# Mutations in a minibinder against a bacterial thioesterase family protein

The target was a thioesterase family protein from bacteria.

Target sequence: MTEALKAGITHEMERETDEEMSAQKVFPHVPNVYATRVMVGHMEEVCAELVLPHLGEGEQTVGIGMKFTHSAATPLGMKVRYSAKLVEVDGRKLTFEVEGFDEVDKIGESTHQRFIINAEKFNSSVAKKAAKAAS

Starting binder sequence: ESVLLALALDFVEFLRRNPEFFFLSSNGYASVTPQDDGGVTIEIEWGDENDPEYMRLLRGDDDDDDDD

Modelled complex:
Amino acid sequence: MTEALKAGITHEMERETDEEMSAQKVFPHVPNVYATRVMVGHMEEVCAELVLPHLGEGEQTVGIGMKFTHSAATPLGMKVRYSAKLVEVDGRKLTFEVEGFDEVDKIGESTHQRFIINAEKFNSSVAKKAAKAAS
Amino acid sequence: ESVLLALALDFVEFLRRNPEFFFLSSNGYASVTPQDDGGVTIEIEWGDENDPEYMRLLRGDDDDDDDD
């Protein structure tokens, strides 16, 4: 965490949607549209991009919670765009507000929490958990 | 079911198939609430901040850590 990480900073991103982002990639019986799982990933991504320049060496963030709406379906091929604002810094816990749009509608909004981690330590802890599950 | 509800239920199943989202804490959860306008609200907690195992994973603090 660095000196510029404070409430009020913002970031926007835009993504083209394609067939890899289809809900049908996981479940063939749903419509062929931009998946909610991808929306969540994009909402995480815009928040991670917002804070990345302000993190120290070896630091990353991971998502710990999100409450969001998915309010309109997006045909594949449309662009989606997301705007994020950091609204709270509480130690290593960060809270964001996000809005998402396609070319026609607002498609969702969220309140999202991320936690600043040391990447090496976190990856080691996850690897230990994976080894435990394999036993 | 509406398109958006189907997508939300698909997402919850995706979380179930990717256990690192749910197995970081035994108290992690996701819920789906349909809205009157055809949209949906989804809530995800990847872990409970009151779960010491989860917080140890996030901080990277385990028995092998060299704490000061």

All structures and binding outcomes described here were computed predictions, not measurements.

## Trial 1

With the binder mutations Gly39Pro + Val40Gln + Trp46Gln + Gly47Tyr, computed binding went down sharply, and the starting design was kept. No reliable complex was predicted. Originally, binder Val40 in the second strand had made a backbone hydrogen bond with target His70, and Trp46 in the following loop had covered target Gly63 to Met66. Removing that ring or putting proline in the strand could each have been responsible.

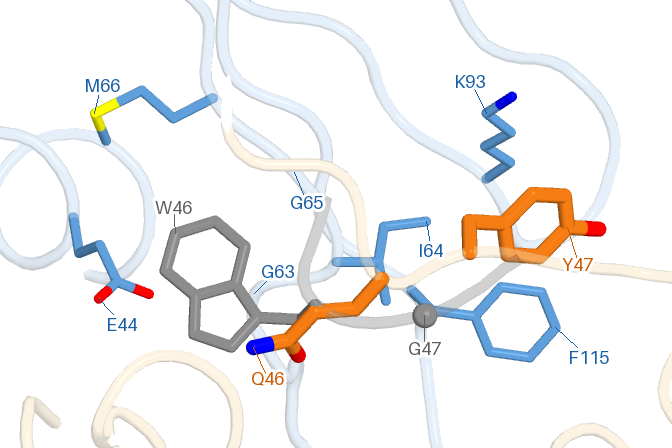
Trp46Gln and Gly47Tyr near target Gly63 to Met66, with old side chains gray, new ones orange and target residues blue. Each close-up shows one of several predicted models, with close polar atoms joined by dashes; the text goes by what most predictions agree on, which may be fewer bonds.

## Trial 2

Asp10Met + Glu43Tyr + Asp65Tyr left computed binding essentially unchanged and was not adopted. In the binder's first helix, Met10 kept the contact with target Phe27 and added Val30. Binder Tyr43 lay against target Lys67 as glutamate had, while binder position 65 had no lasting contact. Packing lost elsewhere, on target Ile64, Lys93 and Phe115, may have offset the gain.

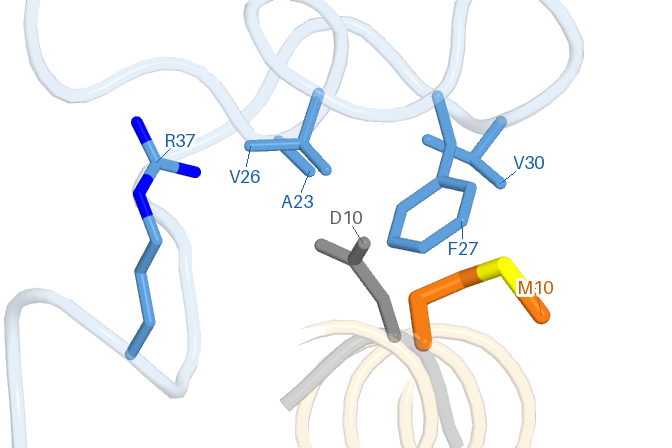
Asp10Met beside target Val26, Phe27 and Val30.

## Trial 3

Glu43Pro + Tyr54Phe + Leu58Phe + Asp65Phe sent computed binding far down and was discarded. The binder could not be placed with confidence. Its position 43 lay between residues whose backbones paired with target Met66 and Phe68, so proline plausibly distorted the strand. The second helix, where binder Tyr54 and Leu58 had touched target Ile64, may also have been disturbed.

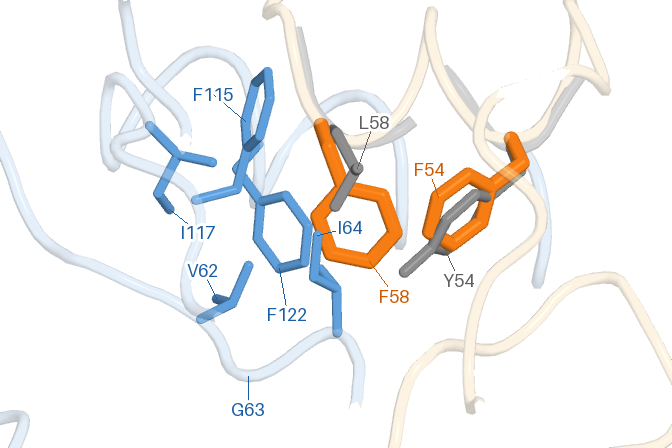
Leu58Phe and Tyr54Phe near target Ile64 and Phe115.

## Trial 4

With Phe23Leu + Thr41Glu + Leu57Phe, computed binding went up, making this the best design so far. Binder Leu57 had touched target Ser125 and Val126; the larger phenylalanine also reached Phe122 and Lys129, with a backbone hydrogen bond to Ser125. Binder Glu41 added target Thr69 and put a negative charge beside target Lys67, while binder Leu23 made no lasting contact. Either the broader packing or the complementary charge could explain the gain.

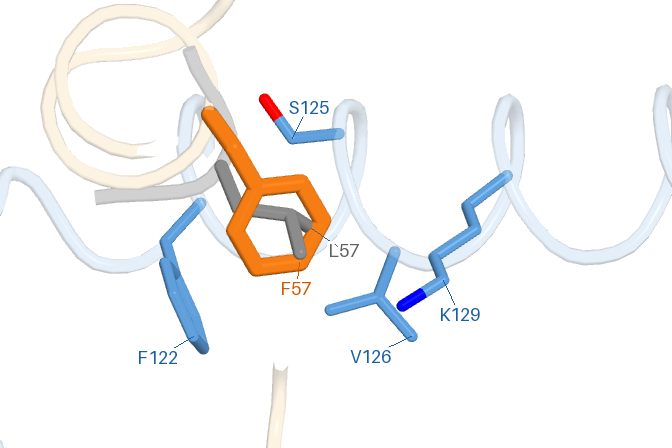
Leu57Phe with target Phe122, Ser125, Val126 and Lys129.

## Trial 5

Leu7Arg + Glu45Phe + Glu49Lys drove computed binding steeply down, so the trial 4 design stayed. No dependable binding arrangement emerged. Binder Leu7 had rested on target Val33, a nonpolar partner probably unsuited to arginine. Binder Glu49 had formed a salt bridge with target Lys93, which lysine would be expected to repel. Binder Glu45 had only grazed the target.

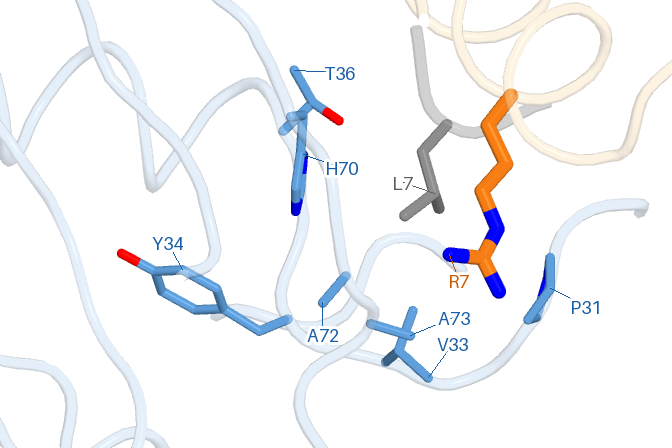
Leu7Arg near target Val33, Tyr34 and His70.

## Trial 6

After Val3Ile + Ile44Tyr + Asp66Val, computed binding went down sharply, and the mutations were dropped. Binder Ile3 still touched target Pro31, and binder Val66 made no stable contact. In the strand, binder Tyr44 kept isoleucine's packing on target Val40 and Phe68 and added a hydrogen bond to target Glu44. However, binder Trp46 lost its packing on target Gly65 and Met66, suggesting that the tyrosine crowded it.

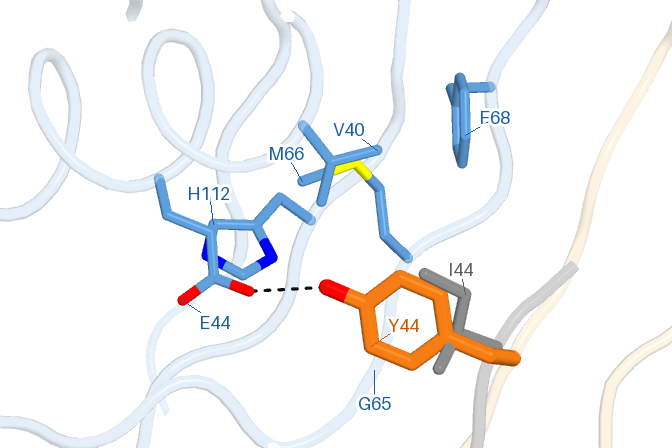
Ile44Tyr among target Val40, Glu44, Met66 and Phe68.

## Trial 7

Phe14Tyr + Glu41Thr + Glu49Met brought computed binding down and was not kept. Binder Tyr14 met target Val26 and Arg37 just as phenylalanine had. Binder Thr41 gave up target Thr69, and binder Met49 exchanged the salt bridge with target Lys93 for contact with Phe115. Removing acidic side chains from beside target lysines seemed the likeliest cost.

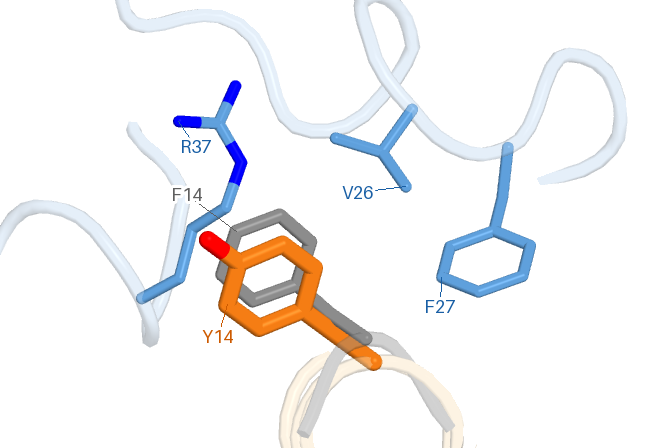
Phe14Tyr beside target Val26, Phe27 and Arg37.

## Trial 8

With Ala6Gln + Ile42Val + Glu45Arg + Phe57His, computed binding went up, and all four were carried forward. Binder Gln6 reached target Val30, and binder Arg45 gained packing on target Gly65 and a hydrogen bond to Gln113. Binder Val42 preserved the pairing with target Phe68. Binder His57 hydrogen-bonded to target Ser125 but lost phenylalanine's wider contacts along that helix. The new polar interactions may have outweighed this loss.

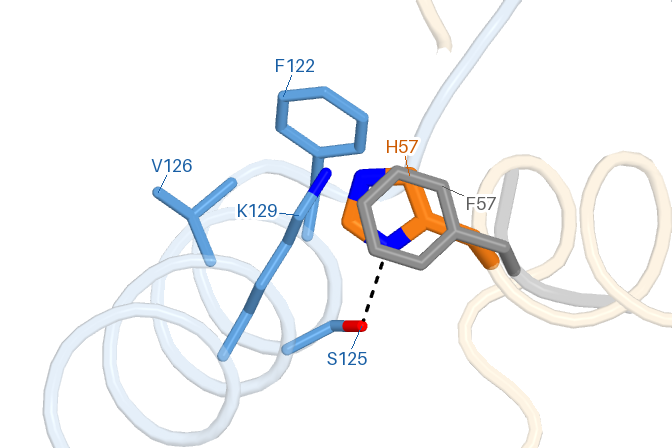
Phe57His with target Phe122, Ser125, Val126 and Lys129.

## Trial 9

Glu13Tyr + Val42Asp + Glu43Asp took computed binding far down and was rejected. The prediction gave no trustworthy complex. Binder Val42 had lain against target Phe68, and aspartate, being charged and a poor strand former, probably suited neither that ring nor the backbone pairing. Binder Asp43 may have weakened the strand further, while the effect of Tyr13, near target Phe27, was unknown.

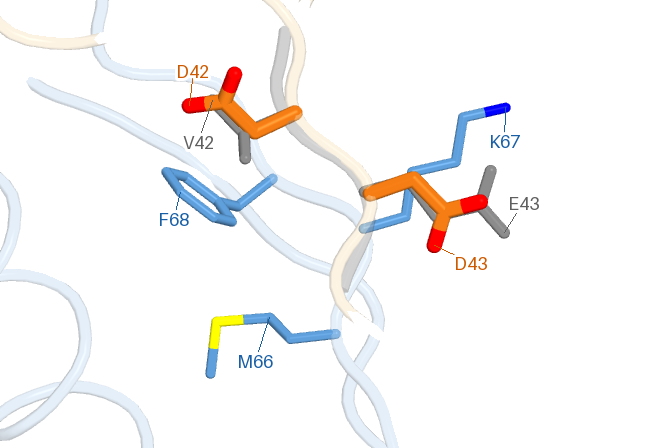
Val42Asp and Glu43Asp opposite target Met66, Lys67 and Phe68.

## Trial 10

Asp10Ala + Phe14Trp + Asp36Pro moved computed binding up and became the best design so far. Binder Ala10 still touched target Phe27, binder Trp14 retained target Val26 and Arg37 but not Phe27, and Pro36 sat in a binder loop without lasting contact. Elsewhere, binder Gln6 gained packing on target Pro31, and binder Val40 on target His70. These modest shifts left the cause unclear, though removing a charge beside an aromatic ring may have helped.

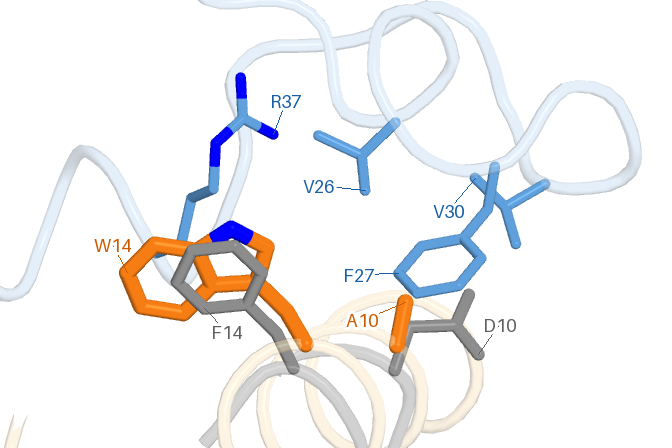
Phe14Trp and Asp10Ala near target Val26, Phe27 and Arg37.

## Trial 11

Under Ala10Ile + Phe21Trp + Glu49Asp, computed binding went down, leaving the trial 10 design in place. Binder Ile10 extended from target Phe27 to Val26 and Val30, binder Trp21 only brushed the target, and binder Asp49 kept the salt bridge with target Lys93. These contacts did not explain the decline, although binder Leu23 and Leu58 lost packing on target Phe122 and Ile64, respectively.

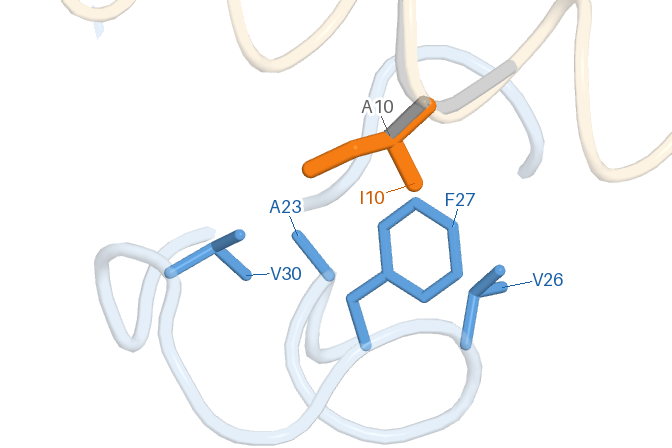
Ala10Ile beside target Val26, Phe27 and Val30.

## Trial 12

Glu41Ser + Val42Leu + Ile44Trp pushed computed binding down and was set aside. Binder Ser41 lost the salt bridge that glutamate had by then formed with target Lys67, whereas binder Leu42 kept valine's contacts. Binder Trp44 spread over target Glu44 and Gly63 to Met66 but left Phe68. Both the missing charge and the extra bulk were plausible causes.

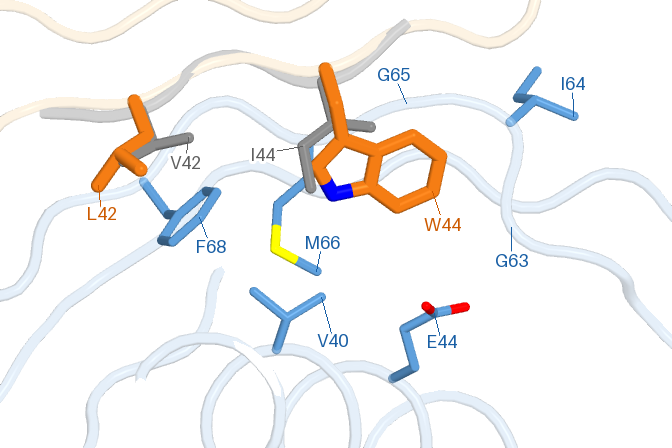
Ile44Trp and Val42Leu with target Val40, Glu44, Met66 and Phe68.

## Trial 13

With Phe11Gln + Trp14Ile + Gly39Ser, computed binding went down, and none was retained. Binder Phe11 had packed against target Thr36, Arg37 and Val40; glutamine lost Val40 while hydrogen-bonding to the Arg37 backbone. Binder Ile14 added target Phe27, and binder Ser39 settled against target Ser71. These gains apparently did not replace the aromatic surface removed from the first helix.

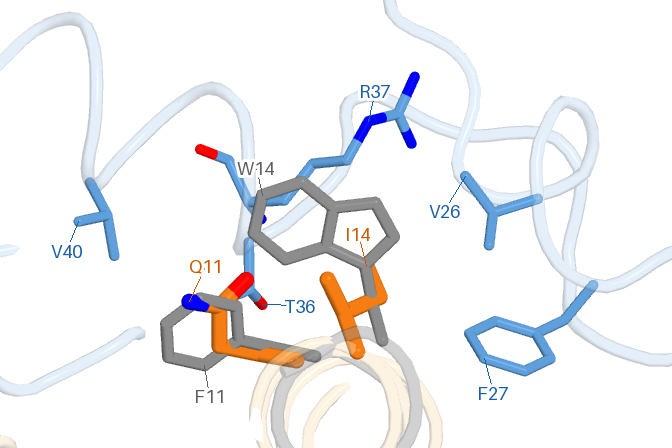
Phe11Gln and Trp14Ile near target Val26, Thr36, Arg37 and Val40.

## Trial 14

Val42Ile + Glu49Met + His57Phe sent computed binding down, so the best design so far stood. Binder Ile42 kept its contacts with target Phe68. Binder Met49 lay on target Ile64, Lys93 and Phe115 without the salt bridge, and binder Phe57 again spanned the target helix from Phe122 to Lys129. Nonpolar contact seemingly substituted poorly for polar side chains, and binder Arg59 also came near the like-charged target Arg92.

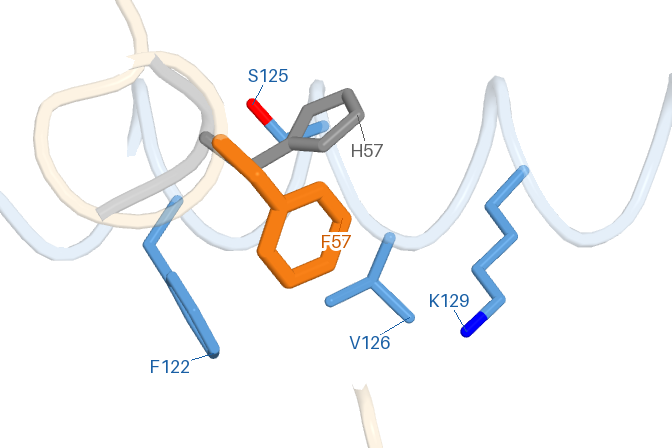
His57Phe with target Phe122, Ser125, Val126 and Lys129.

## Trial 15

Following Leu7His + Ala10Asn + Glu41Thr, computed binding went down steeply, and the variant was discarded. Binder position 7 switched from target Val33 to His70, while binder Val3 lost target Pro31 and binder Leu4 lost target His70 and Ala72. This suggested that histidine unseated the start of the first helix. Binder Asn10 still touched target Phe27, but binder Thr41 lacked the salt bridge with target Lys67.

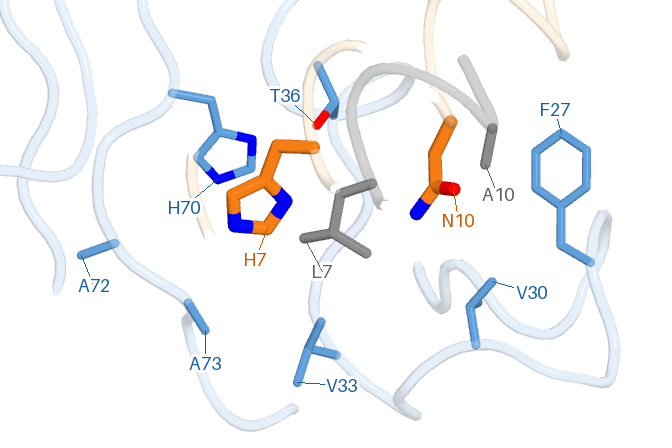
Leu7His and Ala10Asn near target Phe27, Val33 and His70.

## Trial 16

Leu4Met + Arg17Gly + Tyr54Phe brought computed binding down and was not adopted. Binder Met4 matched leucine's contacts with target His70 to Ala73, binder Phe54 packed against target Ile64, and binder Gly17 lost only a glancing contact with target Phe27. These changes explained little, though glycine may have destabilized the first helix.

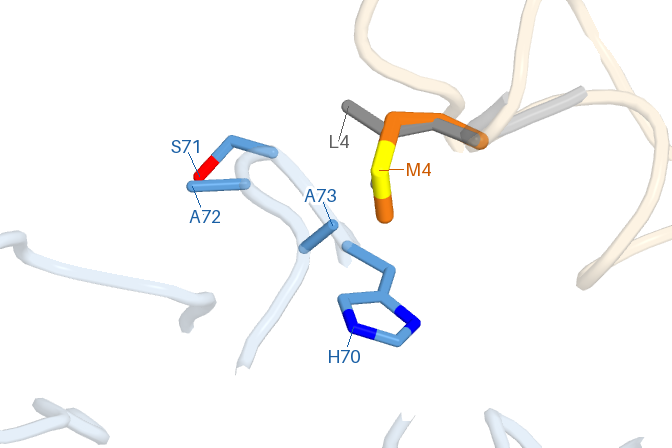
Leu4Met beside target His70, Ser71, Ala72 and Ala73.

## Trial 17

With Phe21Tyr + Val40Met + Trp46Arg + His57Leu, computed binding went down, and the mutations were rejected. Binder Arg46 held target Ile64 but lost tryptophan's contacts with Glu44, Gly63, Gly65, Met66 and His112, probably a substantial cost. Binder Met40 kept only its backbone bond to target His70, binder Leu57 lost the hydrogen bond to target Ser125, and binder Tyr21 remained peripheral.

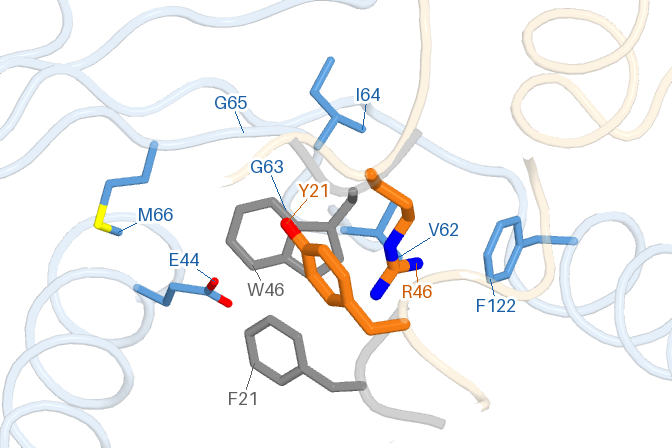
Trp46Arg and Phe21Tyr near target Glu44 and Gly63 to Met66.

## Final design

The trial 10 design was the best overall, with computed binding far above that of the start. It combined the mutations of trials 4, 8 and 10: Ala6Gln + Asp10Ala + Phe14Trp + Phe23Leu + Asp36Pro + Thr41Glu + Ile42Val + Glu45Arg + Leu57His.

Final sequence: ESVLLQLALAFVEWLRRNPEFFLLSSNGYASVTPQPDGGVEVEIRWGDENDPEYMRHLRGDDDDDDDD

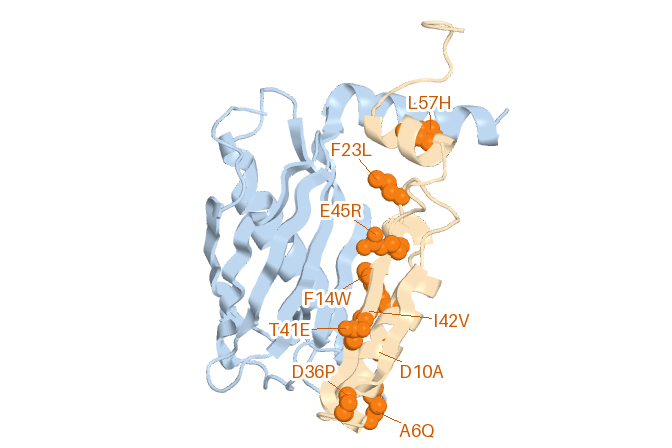
The final complex, with the target pale blue, the binder pale orange and side chains that differ from the start as orange spheres.

## What the predictions favored

Mutations always came in groups, so preferences at single positions remained inferences. The predictions favored an intact binder strand and adjoining loop, with positions 40, 42, 44 and 46 backbone-paired to target His70, Phe68, Met66 and Ile64. Compact nonpolar side chains suited the first three, and tryptophan the last.

In the binder's first helix, they favored leucines at 4 and 7, alanine at 10 against target Phe27, and aromatic rings at 11 and 14 around target Arg37. Preferred polar partners were binder glutamates at 41 and 49 for target Lys67 and Lys93, and binder histidine at 57 for target Ser125.

The binder changes to avoid were proline or aspartate in the paired strand, large aromatics at 44, polar residues at 7 or 11, and replacement of Trp46 or either glutamate. Broader contact alone often failed to raise computed binding.